Point mutations in a minibinder against the molybdopterin synthase sulfur carrier subunit

Target, a bacterial molybdopterin synthase sulfur carrier subunit: MTMIRVRLFAALRELAGASEVEAEGKSAGDVIDVLSSRYGERFTQIAAVGSVVVNGERASRSTPVAPGDEVALLPPVSGGSPMRNSRG

Starting design, a helical minibinder of 77 residues: SREREAFRRIIEALSIIEDYREQRRRGVSIRSLRRKAREAQRRYDEIRASGLAQLPAVADFIASLDEAMRRLEREQQ

In silico complex, binder last:
């Protein structure tokens, strides 16, 4: 019934064109699926291997969500150092 | 828990950094954003100085935060 506010970071934020979006859903997975359908295949691929945090805890797709929860989606980070200057 | 506190602090710091970068893309001057950049730096330094940054559970999130701060520093020129 009510929308879940989701904070997006890095590539996910860029693909959505917004730092915060809303999606209907009862679990983190529902919300991710709604956003993935909205923003396309590249968003889907990145979100599938990224992380979701709900109310300060690492969550899974089955984690329940409710209006007012703090939900954040982060893309994956490669295991190497981000200091490589060839990428900026 | 310590992990919950670490995630909360990291997410808050990332939010400030992302907001800084968004406002820069919209043309807001570096001088106008100086306080926001200092707040981001303060939060980042606190996280890195704390034992929370060493928790294995947040290692990839710390890496994301490190990269975000590095990009913020570059954009300040």
């Amino acid at each position: 019934m009510t929308m879940i506010r989701v904070r997006l970071f890095a590539a996910l934020r860029e693909l959505a064109g917004a730092s915060e979006v809303e999606a209907e859903g009862k679990s983190a997975g529902d919300v991710i699926d709604v956003l993935s359908s909205r923003y396309g295949e590249r968003f889907t691929q990145i979100a599938a291997v990224g992380s979701v945090v709900v109310n300060g805890e690492r969550a899974s797709r089955s984690t329940p969500v409710a209006p007012g929860d703090e939900v954040a989606l982060l893309p994956p980070v490669s295991g190497g150092s981000p200091m490589r200057n060839s990428r900026g | 828990s310590r992990e919950r506190e670490a995630f909360r602090r990291i997410i808050e710091a990332l939010s400030i950094i992302e907001d800084y970068r968004e406002q820069r893309r919209r043309g807001v001057s570096i001088r106008s954003l100086r306080r926001k950049a200092r707040e981001a730096q303060r939060r980042y330094d606190e996280i890195r100085a704390s034992g929370l940054a060493q928790l294995p559970a947040v290692a990839d999130f710390i890496a994301s935060l490190d990269e975000a701060m590095r990009r913020l520093e570059r954009e300040q020129q």

The site on the target centred on a strand surface bearing the nonpolar side chains of Phe9, Val53, Ala72 and Leu74. Around it lay Arg7 and Ser51, a helix carrying Arg13 and Glu14, and loops containing Ala10, Asn55 to Arg58, and Val77 to Gly79. All structures and binding outcomes reported here were computed, not measured. Each step made one mutation in the incumbent, the best design up to that point, and was judged against it.

Step 1 tested p.Phe61Leu in binder helix 3, where the ring lay against target Ser51, Val53, Arg58 and Leu74. The mutation was predicted to weaken binding and was dropped. The variant could not be placed reliably on the target, but leucine probably covered this broad patch less fully.

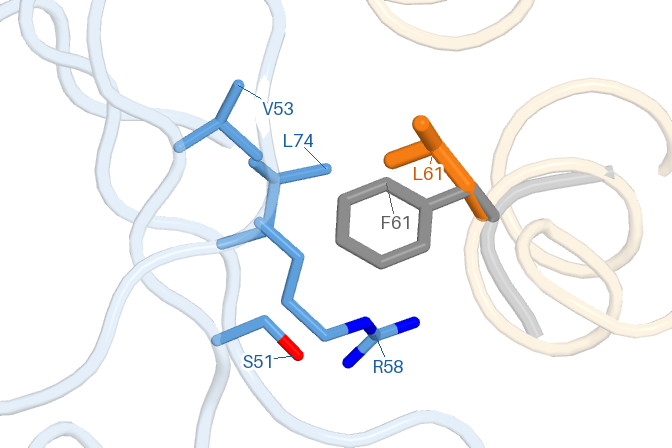
Binder p.Phe61Leu, overlaid on the earlier design's pose, with the old side chain in gray, the new one in orange, and target Ser51, Val53, Arg58 and Leu74 in blue. Only one of the repeated predictions is pictured each time, with dashes for its possible hydrogen bonds; only those that persist from model to model count as bonds in the text.

Step 2, p.Glu67Ala, shortened a helix 3 residue that had no stable contact with the target. Predicted binding was essentially unchanged, and the incumbent stayed. Alanine also found no partner. Elsewhere, binder Glu18 gained a backbone hydrogen bond to target Arg13, binder Arg21 and Arg25 no longer lay near that like charge, and binder Asp60 lost its salt bridge to target Arg58. These shifts may have offset one another.

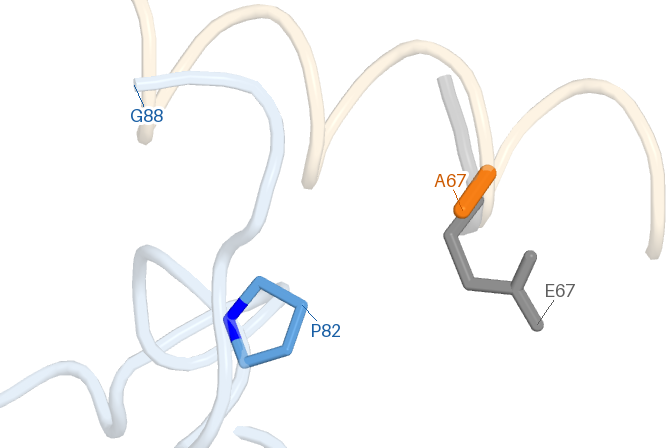
Binder p.Glu67Ala with target Pro82 and Gly88.

In step 3, p.Glu22Gln neutralized a helix 1 glutamate that formed a salt bridge with target Arg13. Modelled binding remained about level, so glutamate was retained. Glutamine hydrogen-bonded to the same arginine, which suggested that a neutral polar contact could substitute for the charge pair.

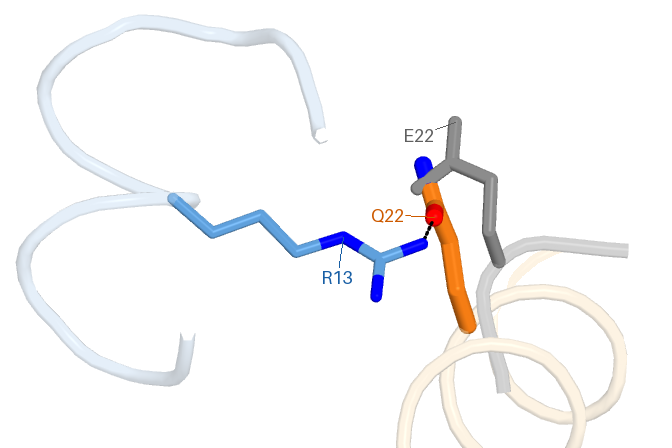
Binder p.Glu22Gln with target Arg13.

Step 4 introduced p.Ser15Lys in helix 1, where serine hydrogen-bonded to target Arg7. It was predicted neither to strengthen nor to weaken binding and was not adopted. The variant's placement was too uncertain for contacts to explain the result.

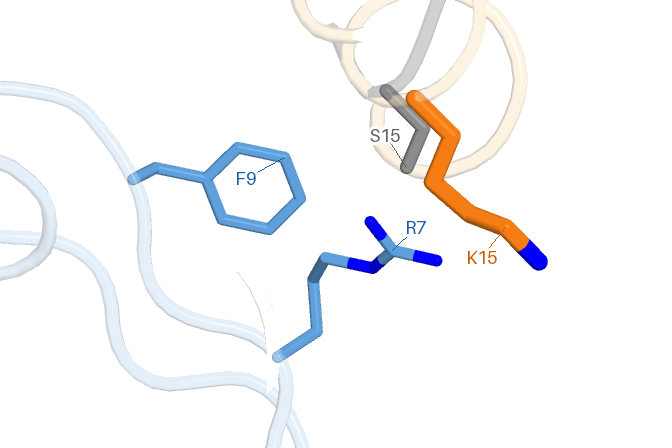
Binder p.Ser15Lys with target Arg7 and Phe9.

Step 5, p.Ile11Leu, altered a helix 1 residue that rested on target Phe9, Ala72 and Leu74. It was predicted to strengthen binding, and the variant became the incumbent. Leucine kept Phe9 and Leu74 but not Ala72. Binder Glu18 lost its contact with target Phe9 and its salt bridge to Arg13, while binder Arg21 no longer sat near that arginine. Leucine branches farther from the backbone than isoleucine and generally suits helices better, which may have helped, as may the reduced charge repulsion.

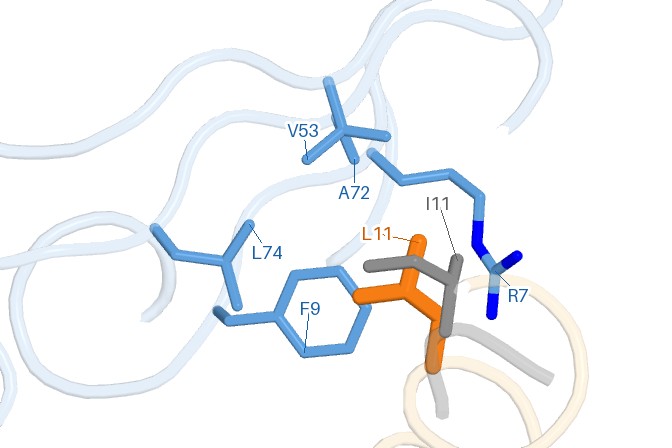
Binder p.Ile11Leu with target Phe9, Val53, Ala72 and Leu74.

In step 6, p.Phe7Leu replaced a helix 1 ring that contacted target Val53, Gly56 and Arg58. Binding was predicted to strengthen, and Leu7 was carried forward with Leu11. The new side chain settled against target Gly56 and Glu57, perhaps because it followed the contour of this loop more easily than a rigid ring.

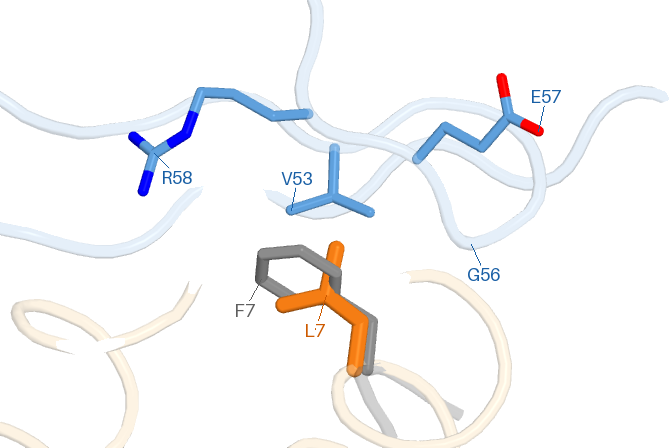
Binder p.Phe7Leu with target Val53, Gly56, Glu57 and Arg58.

Step 7, p.Phe61Gln, put an amide in place of the helix 3 ring that covered target Ser51, Val53, Arg58 and Leu74. It was predicted to weaken binding greatly and was rejected. No dependable pose emerged, although a polar group was presumably a poor partner for the target's valine and leucine.

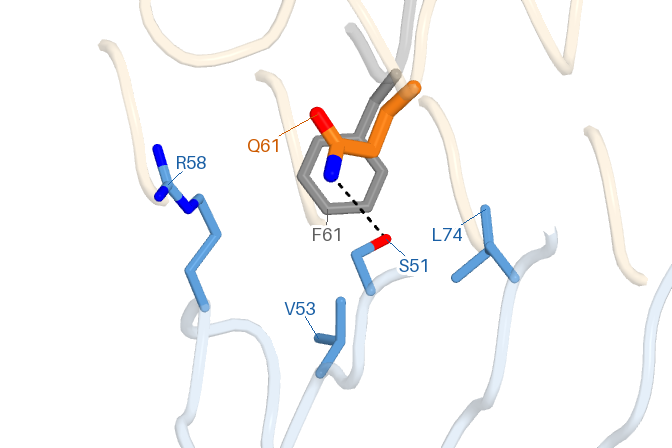
Binder p.Phe61Gln with target Ser51, Val53, Arg58 and Leu74.

Step 8 applied p.Leu14Ala to helix 1, where leucine leaned on target Phe9. Predicted binding weakened sharply, and leucine was kept. The variant's position on the target was unresolved, but a lone methyl group was probably too short to reach the ring.

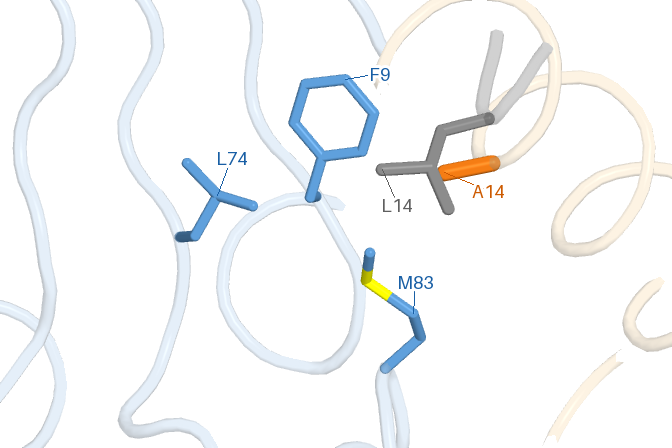
Binder p.Leu14Ala with target Phe9, Leu74 and Met83.

Step 9 repeated p.Phe61Leu, now alongside Leu7 and Leu11, with the original ring still against target Ser51, Val53, Arg58 and Leu74. The mutation was again predicted to weaken binding and was discarded. Leu61 reached only Leu74, supporting the inference that this position needed breadth as well as nonpolar character.

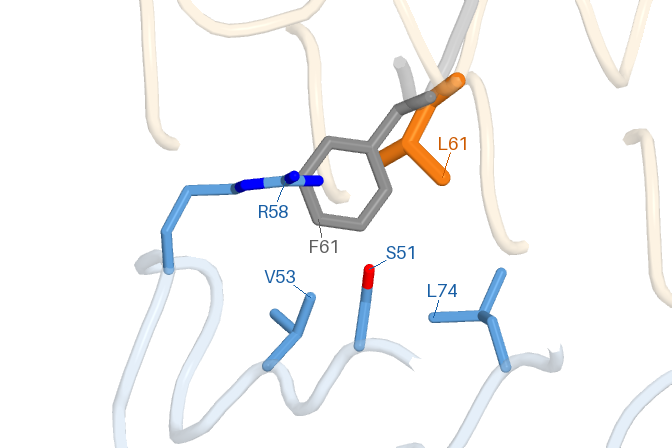
Binder p.Phe61Leu with target Ser51, Val53, Arg58 and Leu74.

In step 10, p.Glu22Arg reversed the charge of a helix 1 residue that by then only grazed target Arg13. The calculation predicted much weaker binding, and the incumbent stood. Arg22 lay close to Arg13, making repulsion the likely cause. Given the earlier tolerance of glutamine, avoiding a positive charge seemed to matter more than keeping a negative one.

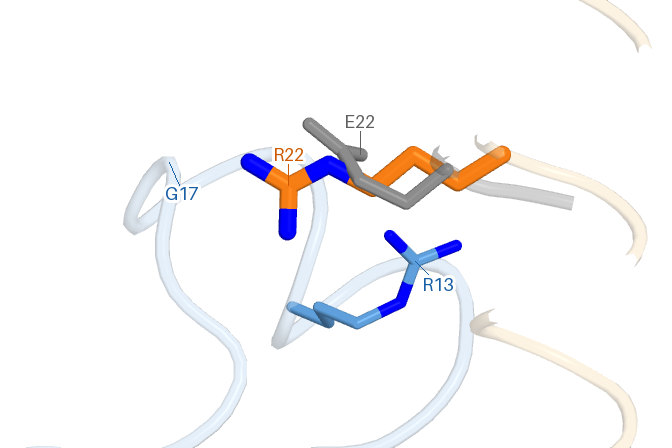
Binder p.Glu22Arg with target Arg13 and Gly17.

Step 11 tested p.Glu18Trp in helix 1. In the incumbent, this glutamate lay against target Phe9 and Arg13 and hydrogen-bonded to the backbone of Ala10. Tryptophan was predicted to weaken binding severely and was not kept. It spread over target Phe9, Ala10, Arg13 and Glu14, and binder Leu11 regained target Ala72, but the hydrogen bond disappeared. The added packing apparently did not compensate for placing a bulky, largely nonpolar group at this polar edge.

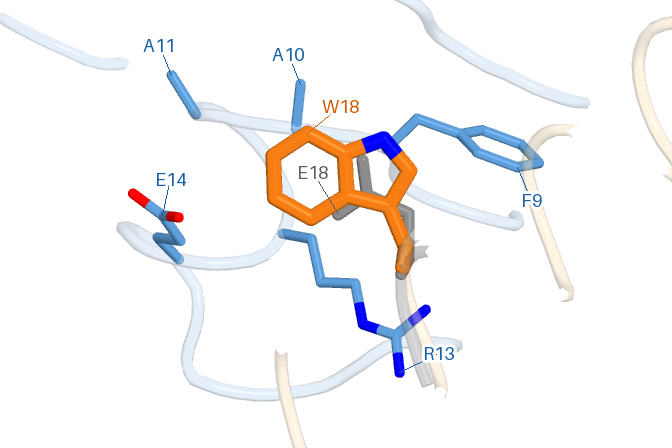
Binder p.Glu18Trp with target Phe9, Ala10, Arg13 and Glu14.

Step 12, p.Glu18Leu, gave an aliphatic side chain to the same position beside target Phe9, Ala10 and Arg13. Binding was predicted to weaken greatly, so glutamate remained. The complex could not be modelled with confidence, but leucine's side chain cannot hydrogen-bond and may have shielded polar target groups from water without offering them a partner.

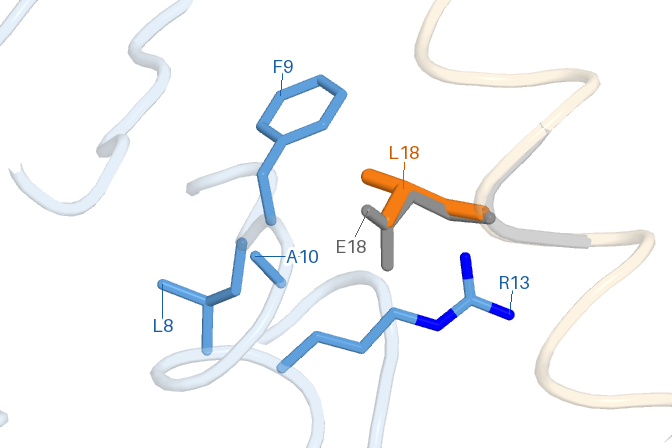
Binder p.Glu18Leu, overlaid on the earlier design's pose, with target Leu8, Phe9, Ala10 and Arg13.

In step 13, p.Glu3Lys reversed a charge near the start of helix 1 that made only glancing contact with target Gly56 and Arg58. Predicted binding hardly moved, and the mutation was set aside. Lysine merely brushed Gly56, while binder Leu7 gained contact with target Val53. Position 3 was probably too peripheral for its charge to matter.

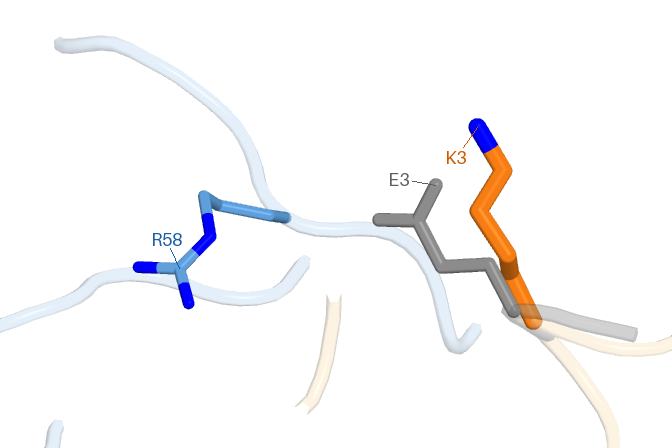
Binder p.Glu3Lys with target Arg58.

Step 14, p.Leu14Asp, substituted an acid for the helix 1 leucine that met target Phe9. It was predicted to weaken binding substantially and was rejected. No reliable pose was obtained. Together with the alanine result, this suggested that Phe9 needed a sizeable nonpolar neighbour here.

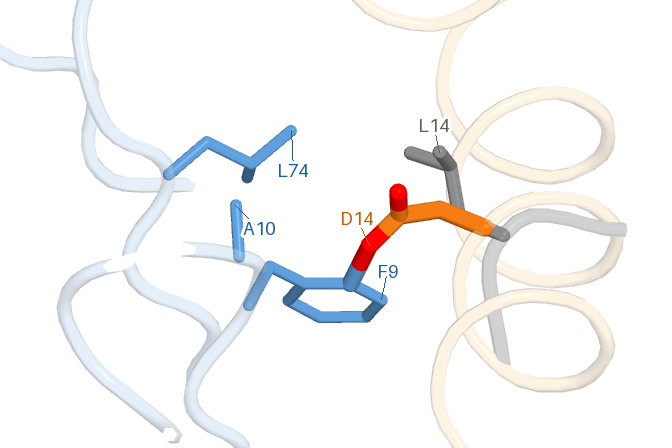
Binder p.Leu14Asp with target Phe9, Ala10 and Leu74.

In step 15, p.Glu18Asp removed one methylene from the helix 1 acid that touched target Phe9 and Arg13 and bonded to the Ala10 backbone. It was predicted to strengthen binding greatly and was carried forward. Aspartate preserved those contacts, while packing against target Val53 passed from binder Leu11 to Leu7. The shorter, less flexible side chain may have made the same hydrogen bond with less crowding, although the contacts alone did not explain so large a gain.

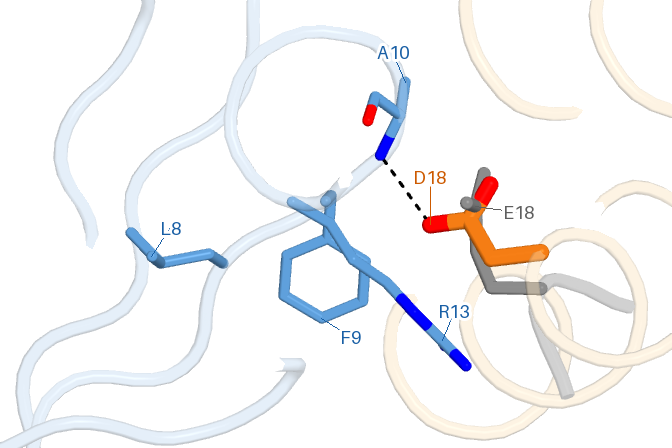
Binder p.Glu18Asp with target Leu8, Phe9, Ala10 and Arg13.

Step 16, p.Asp18Gly, removed the side chain that now engaged target Phe9, Ala10 and Arg13. Computed binding was about the same, and aspartate stayed. Glycine only skimmed Arg13. Binder Arg4 lost a hydrogen bond to the backbone of target Asn55 and binder Leu7 left target Val53, but binder Arg21 formed a salt bridge with target Glu14. That new pair may have made up for the losses.

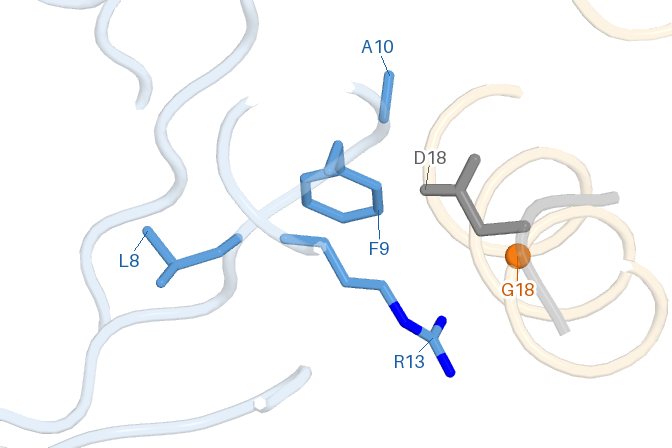
Binder p.Asp18Gly with target Leu8, Phe9, Ala10 and Arg13.

Step 17 used p.Asp18Phe to replace the same aspartate, next to target Phe9, Ala10 and Arg13, with a ring. Predicted binding weakened steeply, leaving the incumbent in place. Phenylalanine contacted Phe9 and Ala10 but lost Arg13 and the hydrogen bond, while binder Leu11 gained target Val53 and Ala72. As with tryptophan and leucine, nonpolar bulk appeared ill suited to this edge.

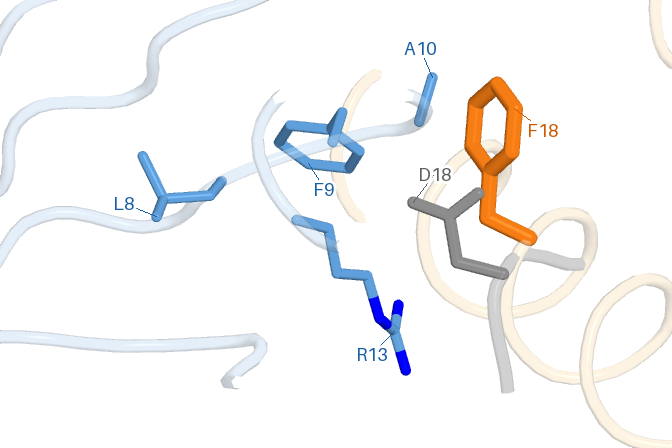
Binder p.Asp18Phe with target Leu8, Phe9, Ala10 and Arg13.

In step 18, p.Asp60Trp replaced the helix 3 acid that paired with target Arg58. The mutation was predicted to weaken binding and was dropped. Tryptophan lay instead against target Gly50, Ser51, Pro75 and Pro76, contacts that were probably worth less than the lost salt bridge.

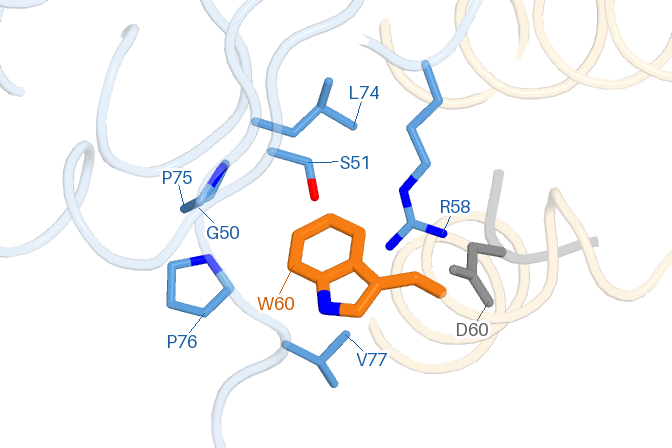
Binder p.Asp60Trp with target Gly50, Ser51, Arg58, Pro75 and Pro76.

Step 19, p.Asp18Ser, put a hydroxyl in place of the helix 1 carboxylate at target Phe9, Ala10 and Arg13. It was predicted to weaken binding greatly and was not adopted. Serine made only a backbone hydrogen bond to Arg13. Binder Leu11 gained target Ala72 and binder Ser15 bonded to target Arg7, but the salt bridges from binder Asp19 to target Arg13 and from binder Arg25 to target Glu14 were lost. Because glycine had been tolerated, loss of the carboxylate alone was an insufficient explanation, and these broken pairs may have contributed.

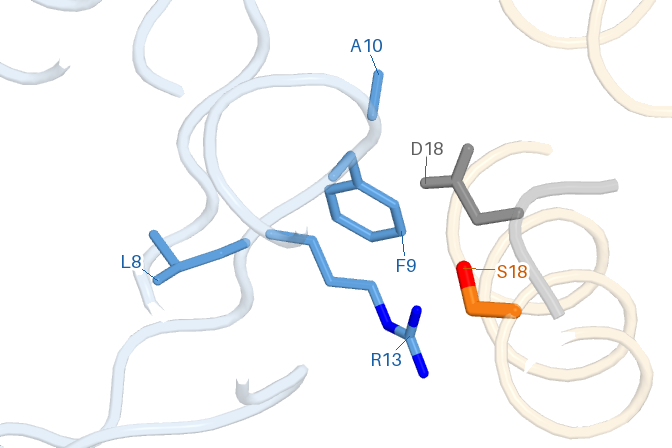
Binder p.Asp18Ser with target Leu8, Phe9, Ala10 and Arg13.

The best design combined p.Phe7Leu, p.Ile11Leu and p.Glu18Asp. It was predicted to bind far more strongly than the starting design, and its interface was modelled with confidence.

Final sequence: SREREALRRILEALSIIDDYREQRRRGVSIRSLRRKAREAQRRYDEIRASGLAQLPAVADFIASLDEAMRRLEREQQ

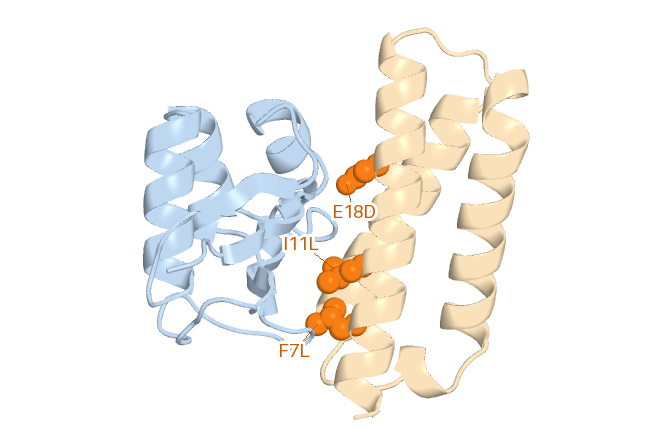
The whole final complex, with the target in pale blue, the binder in pale orange and the side chains that differ from the start as orange spheres.

Overall, the predictions favored a nonpolar core on the target's strand surface. Binder Leu11 and Leu14 met target Phe9, with Leu11 also reaching Leu74. Binder Leu7 lay on target Val53, Gly56 and Glu57, and the broad ring of binder Phe61 spanned target Ser51, Val53, Arg58 and Leu74. At position 18 the predictions favored a short acid bonded to the backbone of target Ala10, and only glycine did about as well.

Complementary charges surrounded this core in the model. Binder Asp19 and Glu22 paired with target Arg13, binder Asp60 with target Arg58, binder Arg4 with target Glu57, and binder Arg25 with target Glu14, although positions 4, 19 and 25 were never mutated. The substitutions tried at binder positions 3, 15 and 67 made little difference, as did glutamine at 22. The predictions argued against shrinking Leu14 or Phe61 or making them polar, placing a positive charge at 22, trading the Asp60 salt bridge for bulk, and putting serine or a large nonpolar side chain at 18.